# Designing a minibinder for a tetratricopeptide repeat protein

The target is a tetratricopeptide repeat protein from Bacillota, or possibly one domain of it. Its binding site is mostly helical, with tyrosines, alanines and aliphatic side chains lying among charged lysines and glutamates.

Target sequence: MTKEQFKEALVEKIGGTSFGDEIIEELTVDFDPQKYAQNAKDKLDDRTGAILGWAHKYYENGEYAKAAAEYEKACVVMKALEAIK

The binder has 94 residues and meets this surface with its second and third helices.

Starting binder: DEEEEEERREERFKKKLEKYAEKLAKGEDVPIVGVLEAMAELMEIAREELEELERAEEDGDDEEVKKALPALQELLDLMEEVADLLRKRVEKDD

Predicted complex (target, then binder):
Amino acid sequence: MTKEQFKEALVEKIGGTSFGDEIIEELTVDFDPQKYAQNAKDKLDDRTGAILGWAHKYYENGEYAKAAAEYEKACVVMKALEAIK
Amino acid sequence: DEEEEEERREERFKKKLEKYAEKLAKGEDVPIVGVLEAMAELMEIAREELEELERAEEDGDDEEVKKALPALQELLDLMEEVADLLRKRVEKDD
Repeated sequence: MTKEQFKEALVEKIGGTSFGDEIIEELTVDFDPQKYAQNAKDKLDDRTGAILGWAHKYYENGEYAKAAAEYEKACVVMKALEAIK
Repeated sequence: DEEEEEERREERFKKKLEKYAEKLAKGEDVPIVGVLEAMAELMEIAREELEELERAEEDGDDEEVKKALPALQELLDLMEEVADLLRKRVEKDD
């Protein structure tokens, strides 16, 4: 798979929003044809953990709009994880 | 049996989210904390389903992939829609 093919798959799945475009850039900036899937998975797993941690913190603090925003981001990250198969 | 019980739990939370999405779209009241709690539960389920999908793909289990992939996509679409609607509702009520 080429860098361009990888990027196109991500754009189709999560492109068109600020956060989705940020994720696409993060996953493609250091593309390695042999390691791209594992590198992307590692980055997305780290992002998921951080996002869900913030969602929990915002929920506990009563910041419900921010908690909802973090869950929205988590959905984007999980869609990206599904796409890199 | 365990798998059947998990499927019933997931379906119960999905139906809750679908009703919340309808209410949010109509401008009707929703239990904000209840929506967030259902979202948290479904996020845990979605993470488990993604791991199961990864294993099915690695194992070459095409029948499982054909079932699991659309189900996960539908769940994530629903969750993203509800999260967006809830965020906007809470921001509007400020």

All structures and binding effects here are computed estimates, and only experiments could confirm them. Each round changes the best binder so far, called the parent sequence, and is judged against it.

## Round 1

What does R87W, in binder helix 3, do to predicted binding?

Result: The variant is a far poorer predicted binder and is dropped. Binder Arg87 rests against target Ala65 and Ala69 and forms a salt bridge with Glu72. With tryptophan, no reliable complex emerges. Losing the charge pair while setting a bulky ring against the helix is a likely cause.

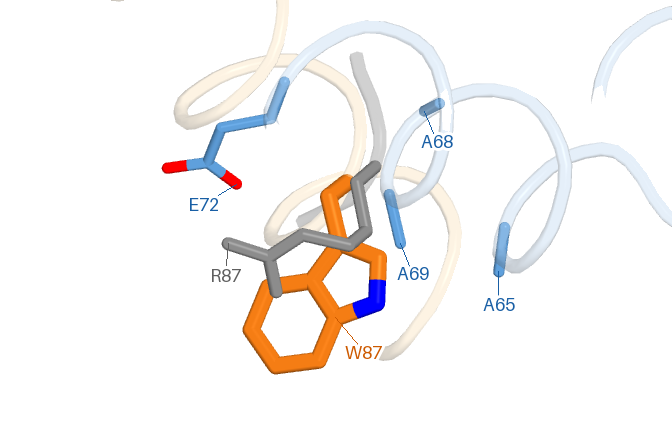
R87W near target Ala65, Ala68, Ala69 and Glu72, with the old side chain gray, the new one orange and the target's residues blue. Here and below, any dashes link polar atoms that lie close in one sampled model; the description keeps to bonds found in a majority of the models.

## Round 2

How does E54K + E80N compare with the parent sequence?

Result: It is a much poorer predicted binder, so neither change stays. Binder Glu54 only grazes target Lys41, while Glu80 lies against Cys75 and pairs with Lys79, despite the like charge of nearby Glu72. The variant cannot be placed with confidence. Lys54 may repel target Lys41, and neutral Asn80 cannot form a salt bridge, but their effects are not separable.

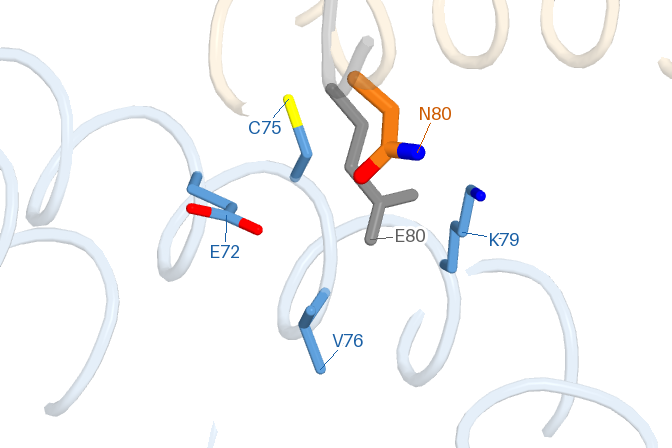
E80N near target Glu72, Cys75, Val76 and Lys79, with the variant laid onto the earlier design's pose.

## Round 3

What follows from V33A, in helix 2?

Result: Predicted binding is about the same, and the parent sequence stands. Binder Val33 touches target Tyr59 and Tyr64, whereas the smaller alanine reaches only Tyr59. Binder Glu37 gains packing against Tyr59, which may offset the loss.

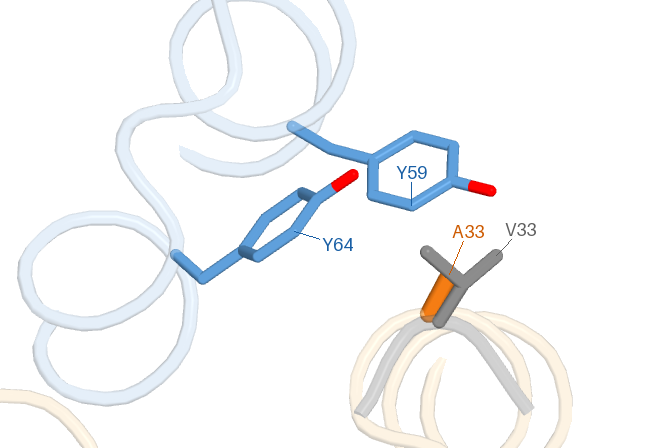
V33A beside target Tyr59 and Tyr64.

## Round 4

How does the binder respond to D84R, in helix 3?

Result: This is a better predicted binder and becomes the parent sequence. Binder Asp84 holds a negative charge close to target Glu72. Arginine keeps contact with that glutamate, although no salt bridge appears. Elsewhere, binder Glu80 no longer sits close to Glu72, and binder Met79 meets target Cys75. Relief of charge repulsion probably explains the gain.

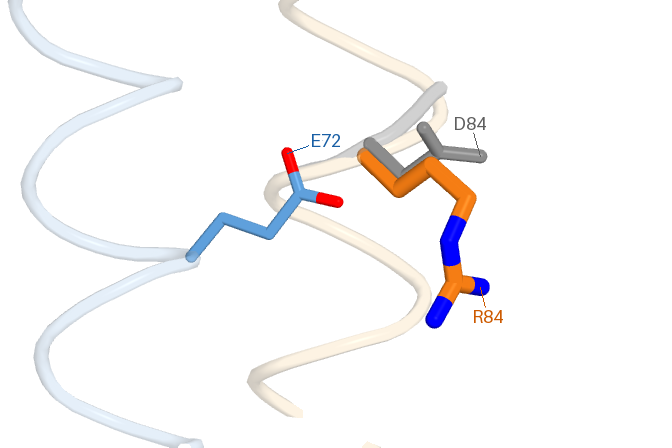
D84R beside target Glu72.

## Round 5

What is the effect of V33P + V90L, one change in each contacting helix?

Result: The pair gives a better predicted binder, and both changes carry forward. Binder Pro33 keeps valine's contacts with target Tyr59 and Tyr64, and Leu90 likewise keeps Tyr64 and Ala65. Binder Glu37 adds packing against Tyr59. Proline's ring and leucine's longer reach may fit this aromatic patch more closely, but neither can be credited alone.

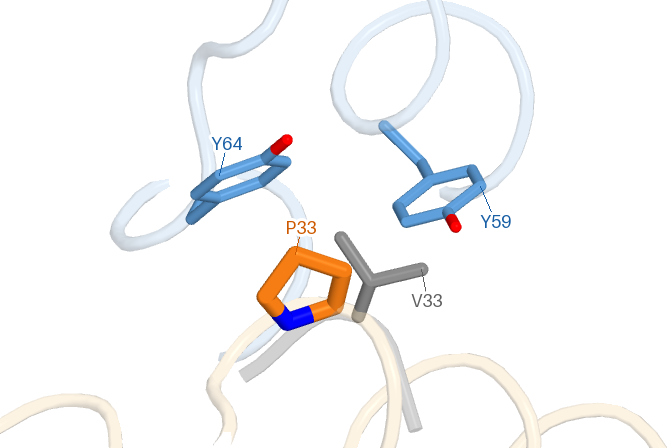
V33P beside target Tyr59 and Tyr64.

## Round 6

What happens with E37D, in helix 2?

Result: The variant is a comparable predicted binder, and Glu37 stays. Binder Glu37 both packs against target Tyr59 and forms a hydrogen bond with it. The shorter aspartate keeps only the hydrogen bond, suggesting that the extra packing matters little.

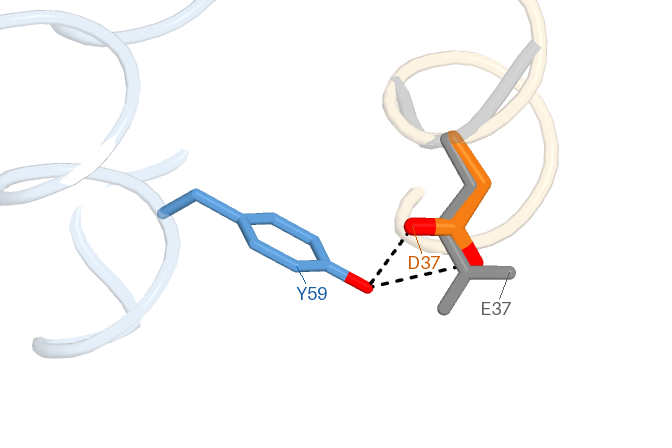
E37D beside target Tyr59.

## Round 7

How does M39L + M43F + Q73G + E80Q fare?

Result: The combination is a poorer predicted binder and is set aside. Binder Leu39 touches target Tyr71, as methionine does. Phe43 keeps Met43's contacts with target Leu52 and Ala74 and adds Tyr71, Cys75 and Met78, while binder Met79 leaves Cys75.

Gly73 gives up glutamine's packing against target Glu82, keeping a hydrogen bond through its backbone. Gln80 trades the salt bridge to target Lys79 for a hydrogen bond and packing. Weaker polar pairing and glycine's low helix propensity could both contribute, though no single change is isolated.

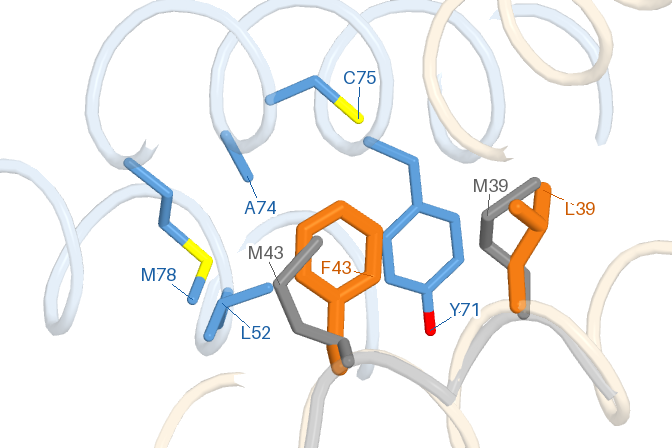
M43F and M39L near target Leu52, Tyr71, Ala74, Cys75 and Met78.

## Round 8

What does M43F do on its own?

Result: Alone, it makes a poorer predicted binder and is not kept. The ring again extends beyond target Leu52 and Ala74 to Tyr71, Cys75 and Met78, and binder Met79 again loses Cys75. The contacts do not explain the decline. With these neighbors, a rigid ring may fit less comfortably than flexible methionine.

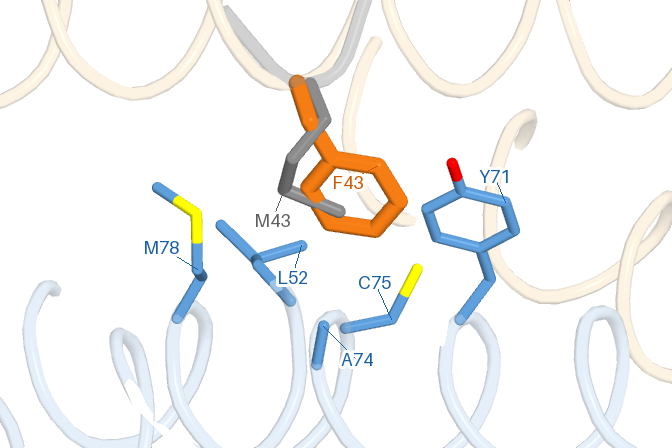
M43F near target Leu52, Tyr71, Ala74, Cys75 and Met78.

## Round 9

Where does M39L + L50F, both in helix 2, leave the design?

Result: Predicted binding is essentially unchanged, so the parent sequence remains. Binder Leu39 preserves the contact with target Tyr71. Phe50 keeps leucine's partners, target Met78 and Leu81, but exchanges Glu82 for Lys85, and binder Met43 picks up Cys75. Both positions stay hydrophobic, which may be why the pair is tolerated.

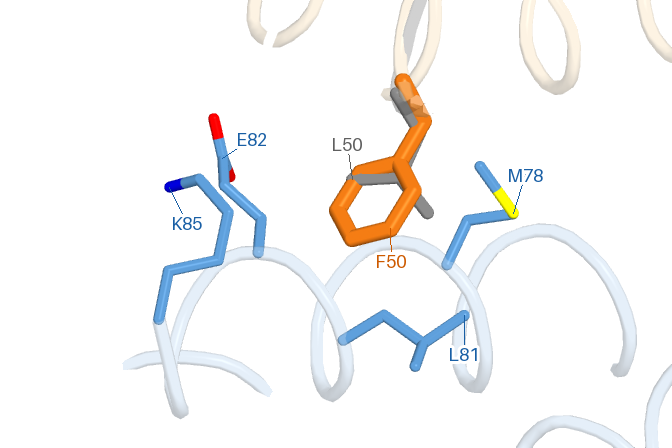
L50F near target Met78, Leu81, Glu82 and Lys85.

## Round 10

What comes of E54D + E80Q?

Result: A poorer predicted binder comes of it, and both changes are discarded. Binder Glu54 forms a salt bridge with target Lys41 in this parent sequence, whereas Asp54 pairs with Lys85. Gln80 still touches target Cys75 and Lys79, but a hydrogen bond replaces the salt bridge. Binder Met43 gains target Met78, and binder Leu53 gains Lys85. The lost charge at position 80 is a plausible cost, though Asp54 may share responsibility.

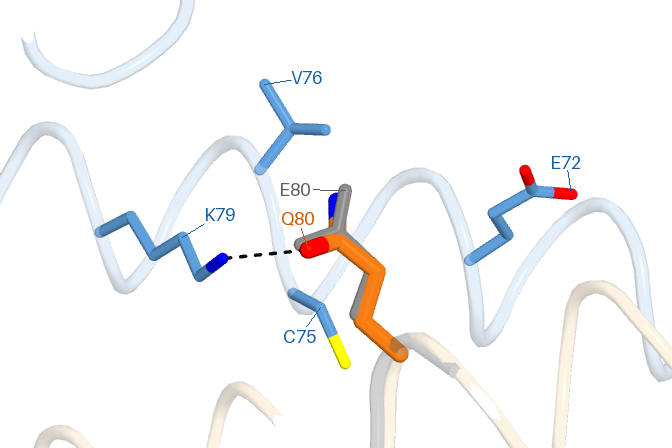
E80Q near target Glu72, Cys75, Val76 and Lys79.

## Round 11

How does L50M + M79W affect the design?

Result: The variant is a far poorer predicted binder and goes no further. In the parent sequence, binder Leu50 lies against target Met78, Leu81 and Glu82, and binder Met79 touches Cys75. The variant has no dependable binding arrangement. Since position 50 tolerates phenylalanine in round 9, crowding by Trp79 is the likelier suspect, but it is not tested alone.

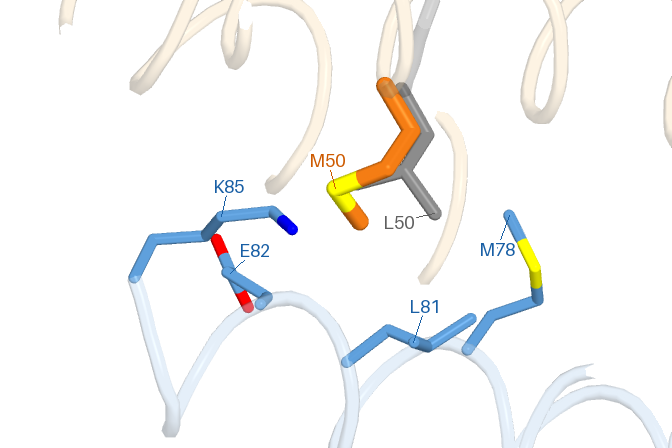
L50M near target Met78, Leu81, Glu82 and Lys85.

## Round 12

What does M39F + M43V + A46Y + L90Y bring?

Result: It yields a much poorer predicted binder, and the parent sequence is retained. Binder Phe39 adds target Cys75 to the Tyr71 contact, but the short Val43 loses Leu52 and Ala74 and touches Met78 instead. Tyr46 packs against target Met78, which alanine hardly reaches, and Tyr90 keeps Tyr64 and Ala65.

Binder Ile32 gains target Tyr59, binder Arg47 pairs with Asp45, and binder Leu53 meets Lys85. However, binder Pro33 and Leu36 both lose target Tyr64, and Leu36 also loses Ala67. The redistributed bulk may shift helix 2 out of its close fit.

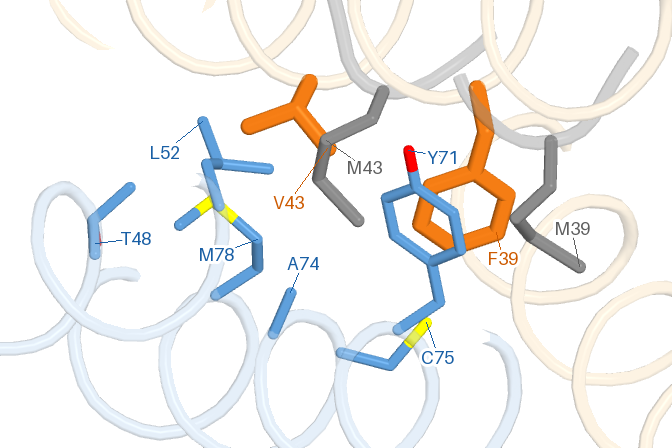
M43V and M39F near target Thr48, Leu52, Tyr71, Ala74, Cys75 and Met78.

## Round 13

What is the outcome of A83R, in helix 3?

Result: The change makes a far poorer predicted binder and is rejected. Binder Ala83 sits against target Tyr71 and Glu72, and with arginine the complex becomes uncertain. A positive charge might seem to suit Glu72, but the helices probably lie too close here for a long side chain.

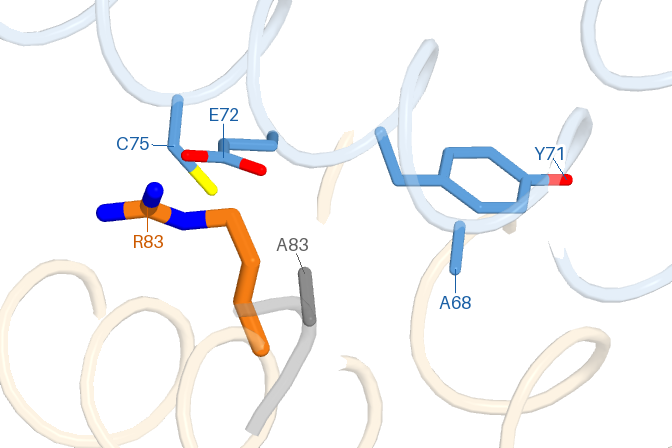
A83R near target Ala68, Tyr71, Glu72 and Cys75.

## Round 14

How does E91R, also in helix 3, turn out?

Result: This is a poorer predicted binder, so Glu91 stays. The binder's glutamate just brushes target Ala65, and arginine finds no consistent partner. Binder Met79 also loses target Cys75. These small differences offer no clear explanation.

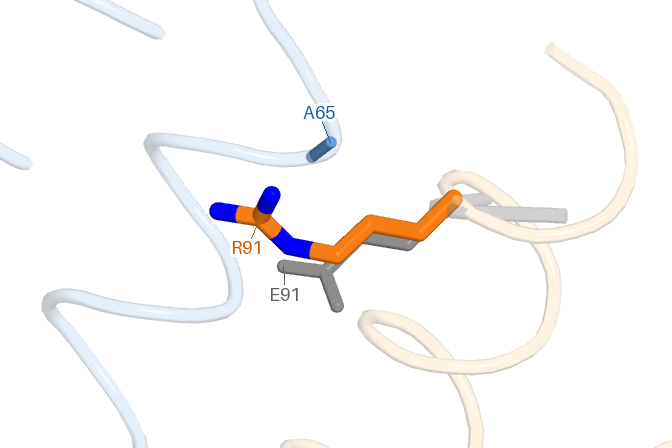
E91R near target Ala65.

## Round 15

How does M43F + A46V + R47I + L69H compare?

Result: Together they make a better predicted binder, the new parent sequence. Binder Phe43 again spans target Leu52, Tyr71, Ala74, Cys75 and Met78. Val46 packs against Met78, which alanine scarcely touches. Ile47 only skims target Thr48, Leu52 and Met78, whereas arginine packs against the latter two. His69 keeps leucine's contact with target Glu82, adds a hydrogen bond to it and reaches Lys85. Binder Leu53 also gains Lys85, while binder Met79 loses Cys75.

Because M43F alone is unfavorable, the gain appears to depend on its companions. They may accommodate the ring, or the new hydrogen bond may outweigh its cost.

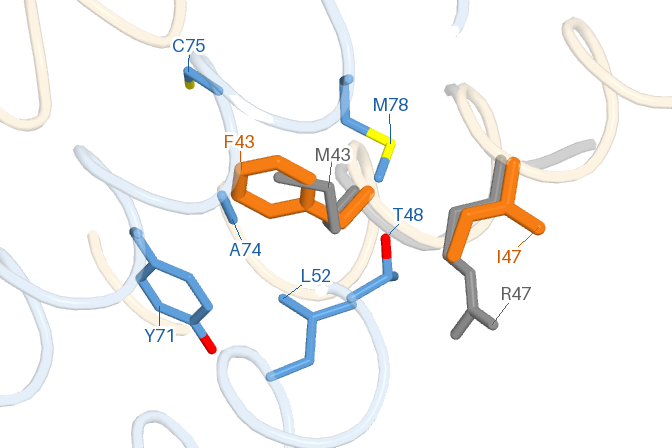
M43F and R47I near target Thr48, Leu52, Tyr71, Ala74, Cys75 and Met78.

## Round 16

What happens with H69G + E80Q, both in helix 3?

Result: The pair is a poorer predicted binder and is not adopted. Binder Gly69 hardly reaches target Glu82, losing histidine's hydrogen bond and its contact with Lys85. Gln80 keeps target Cys75 but again has a hydrogen bond to Lys79 in place of a salt bridge. Binder Ile47 gains packing on target Met78, and binder Glu54 pairs with Lys85, apparently without making up for the losses.

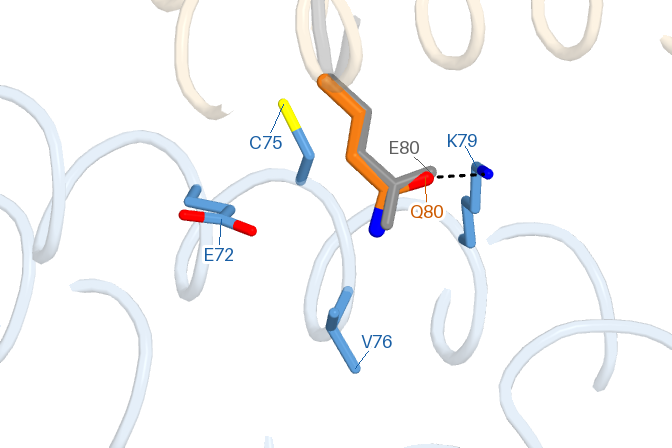
E80Q near target Glu72, Cys75, Val76 and Lys79.

## Round 17

What does I32Q + E37Q + L53K + A83W do?

Result: The variant is a much poorer predicted binder, and none of its changes is kept. In the parent sequence, binder Ile32 touches target Tyr64, Glu37 forms a hydrogen bond with Tyr59, Leu53 touches Lys85, and Ala83 meets Tyr71 and Glu72. No trustworthy complex emerges for the variant. Crowding by Trp83 would agree with round 13, though Lys53 may also repel target Lys85, and Gln32 removes a hydrophobic side chain.

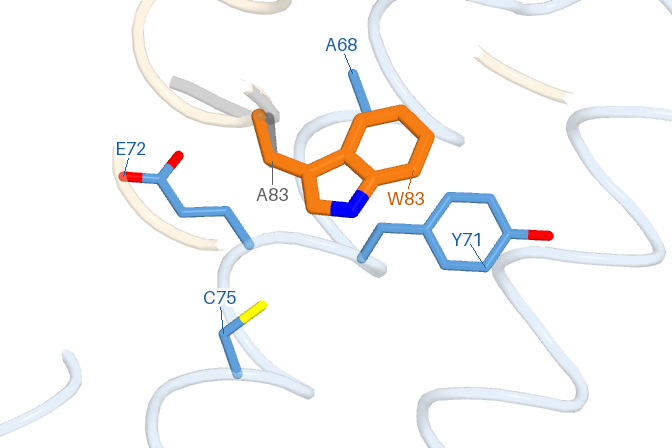
A83W near target Ala68, Tyr71, Glu72 and Cys75.

## Round 18

How does F43D + L76M + A83R + R87Y fare?

Result: It is a far poorer predicted binder, leaving the parent sequence in place. The binder docks differently. Of phenylalanine's partners, Asp43 retains only target Cys75. Met76 meets target Tyr59 and Tyr71 instead of Met78 and Lys79, and Arg83 meets Thr48 and Met78 instead of Tyr71 and Glu72.

Binder Tyr87 abandons target Ala69 and the Glu72 salt bridge. It lies against Leu44, Asp45, Thr48 and Leu81, with hydrogen bonds to Thr48 and the Leu44 backbone. A charge in the hydrophobic center, bulk at position 83 and the lost salt bridge could each disfavor the original arrangement.

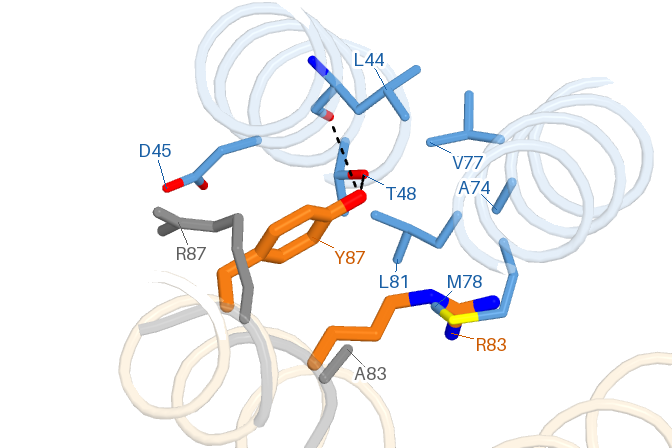
R87Y and A83R near target Leu44, Asp45, Thr48, Ala74, Val77, Met78 and Leu81, with the old binder laid onto the new pose.

## The final design

The best design comes from round 15 and carries V33P + M43F + A46V + R47I + L69H + D84R + V90L. It is a far better predicted binder than the start, with a confidently modelled interface.

Final binder: DEEEEEERREERFKKKLEKYAEKLAKGEDVPIPGVLEAMAELFEIVIEELEELERAEEDGDDEEVKKAHPALQELLDLMEEVARLLRKRLEKDD

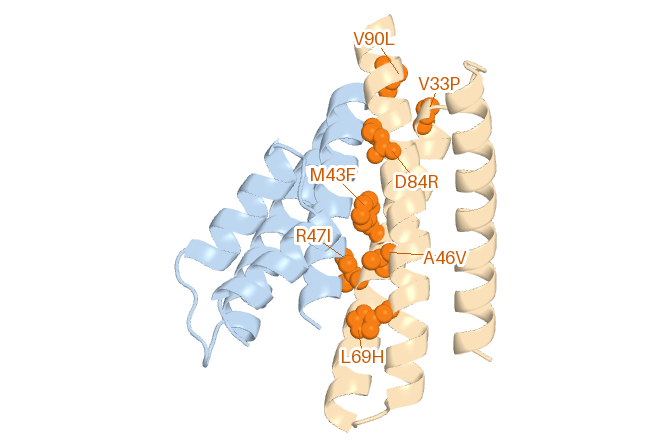
The final complex, with the target pale blue, the binder pale orange and side chains that differ from the start as orange spheres.

## What this target wants from a binder

The predictions favor hydrophobic cover at the target's tyrosine-rich end. Binder Ile32, Pro33, Leu36, Met39, Leu86 and Leu90 share the surface around Tyr59, Tyr64, Ala68 and Tyr71, and either acidic residue at binder position 37 can form a hydrogen bond with Tyr59. Around target Met78, they favor nonpolar side chains at binder positions 43, 46, 50 and 76, with Phe43 favored only alongside Val46, Ile47 and His69.

They also favor matched polar groups along helix 3. Binder Arg84 and Arg87 face target Glu72, Asp77 and Glu80 pair with target Lys79, and His69 and Gln73 form hydrogen bonds with target Glu82.

The clearest things to avoid are a large side chain at binder position 83, aspartate at 84 and tryptophan in place of Arg87. Neutralizing Glu80, putting glycine at 69 or 73 and placing tryptophan at 79 also look unfavorable, though these appear only in combinations. Touching more of the target does not by itself make a better predicted binder.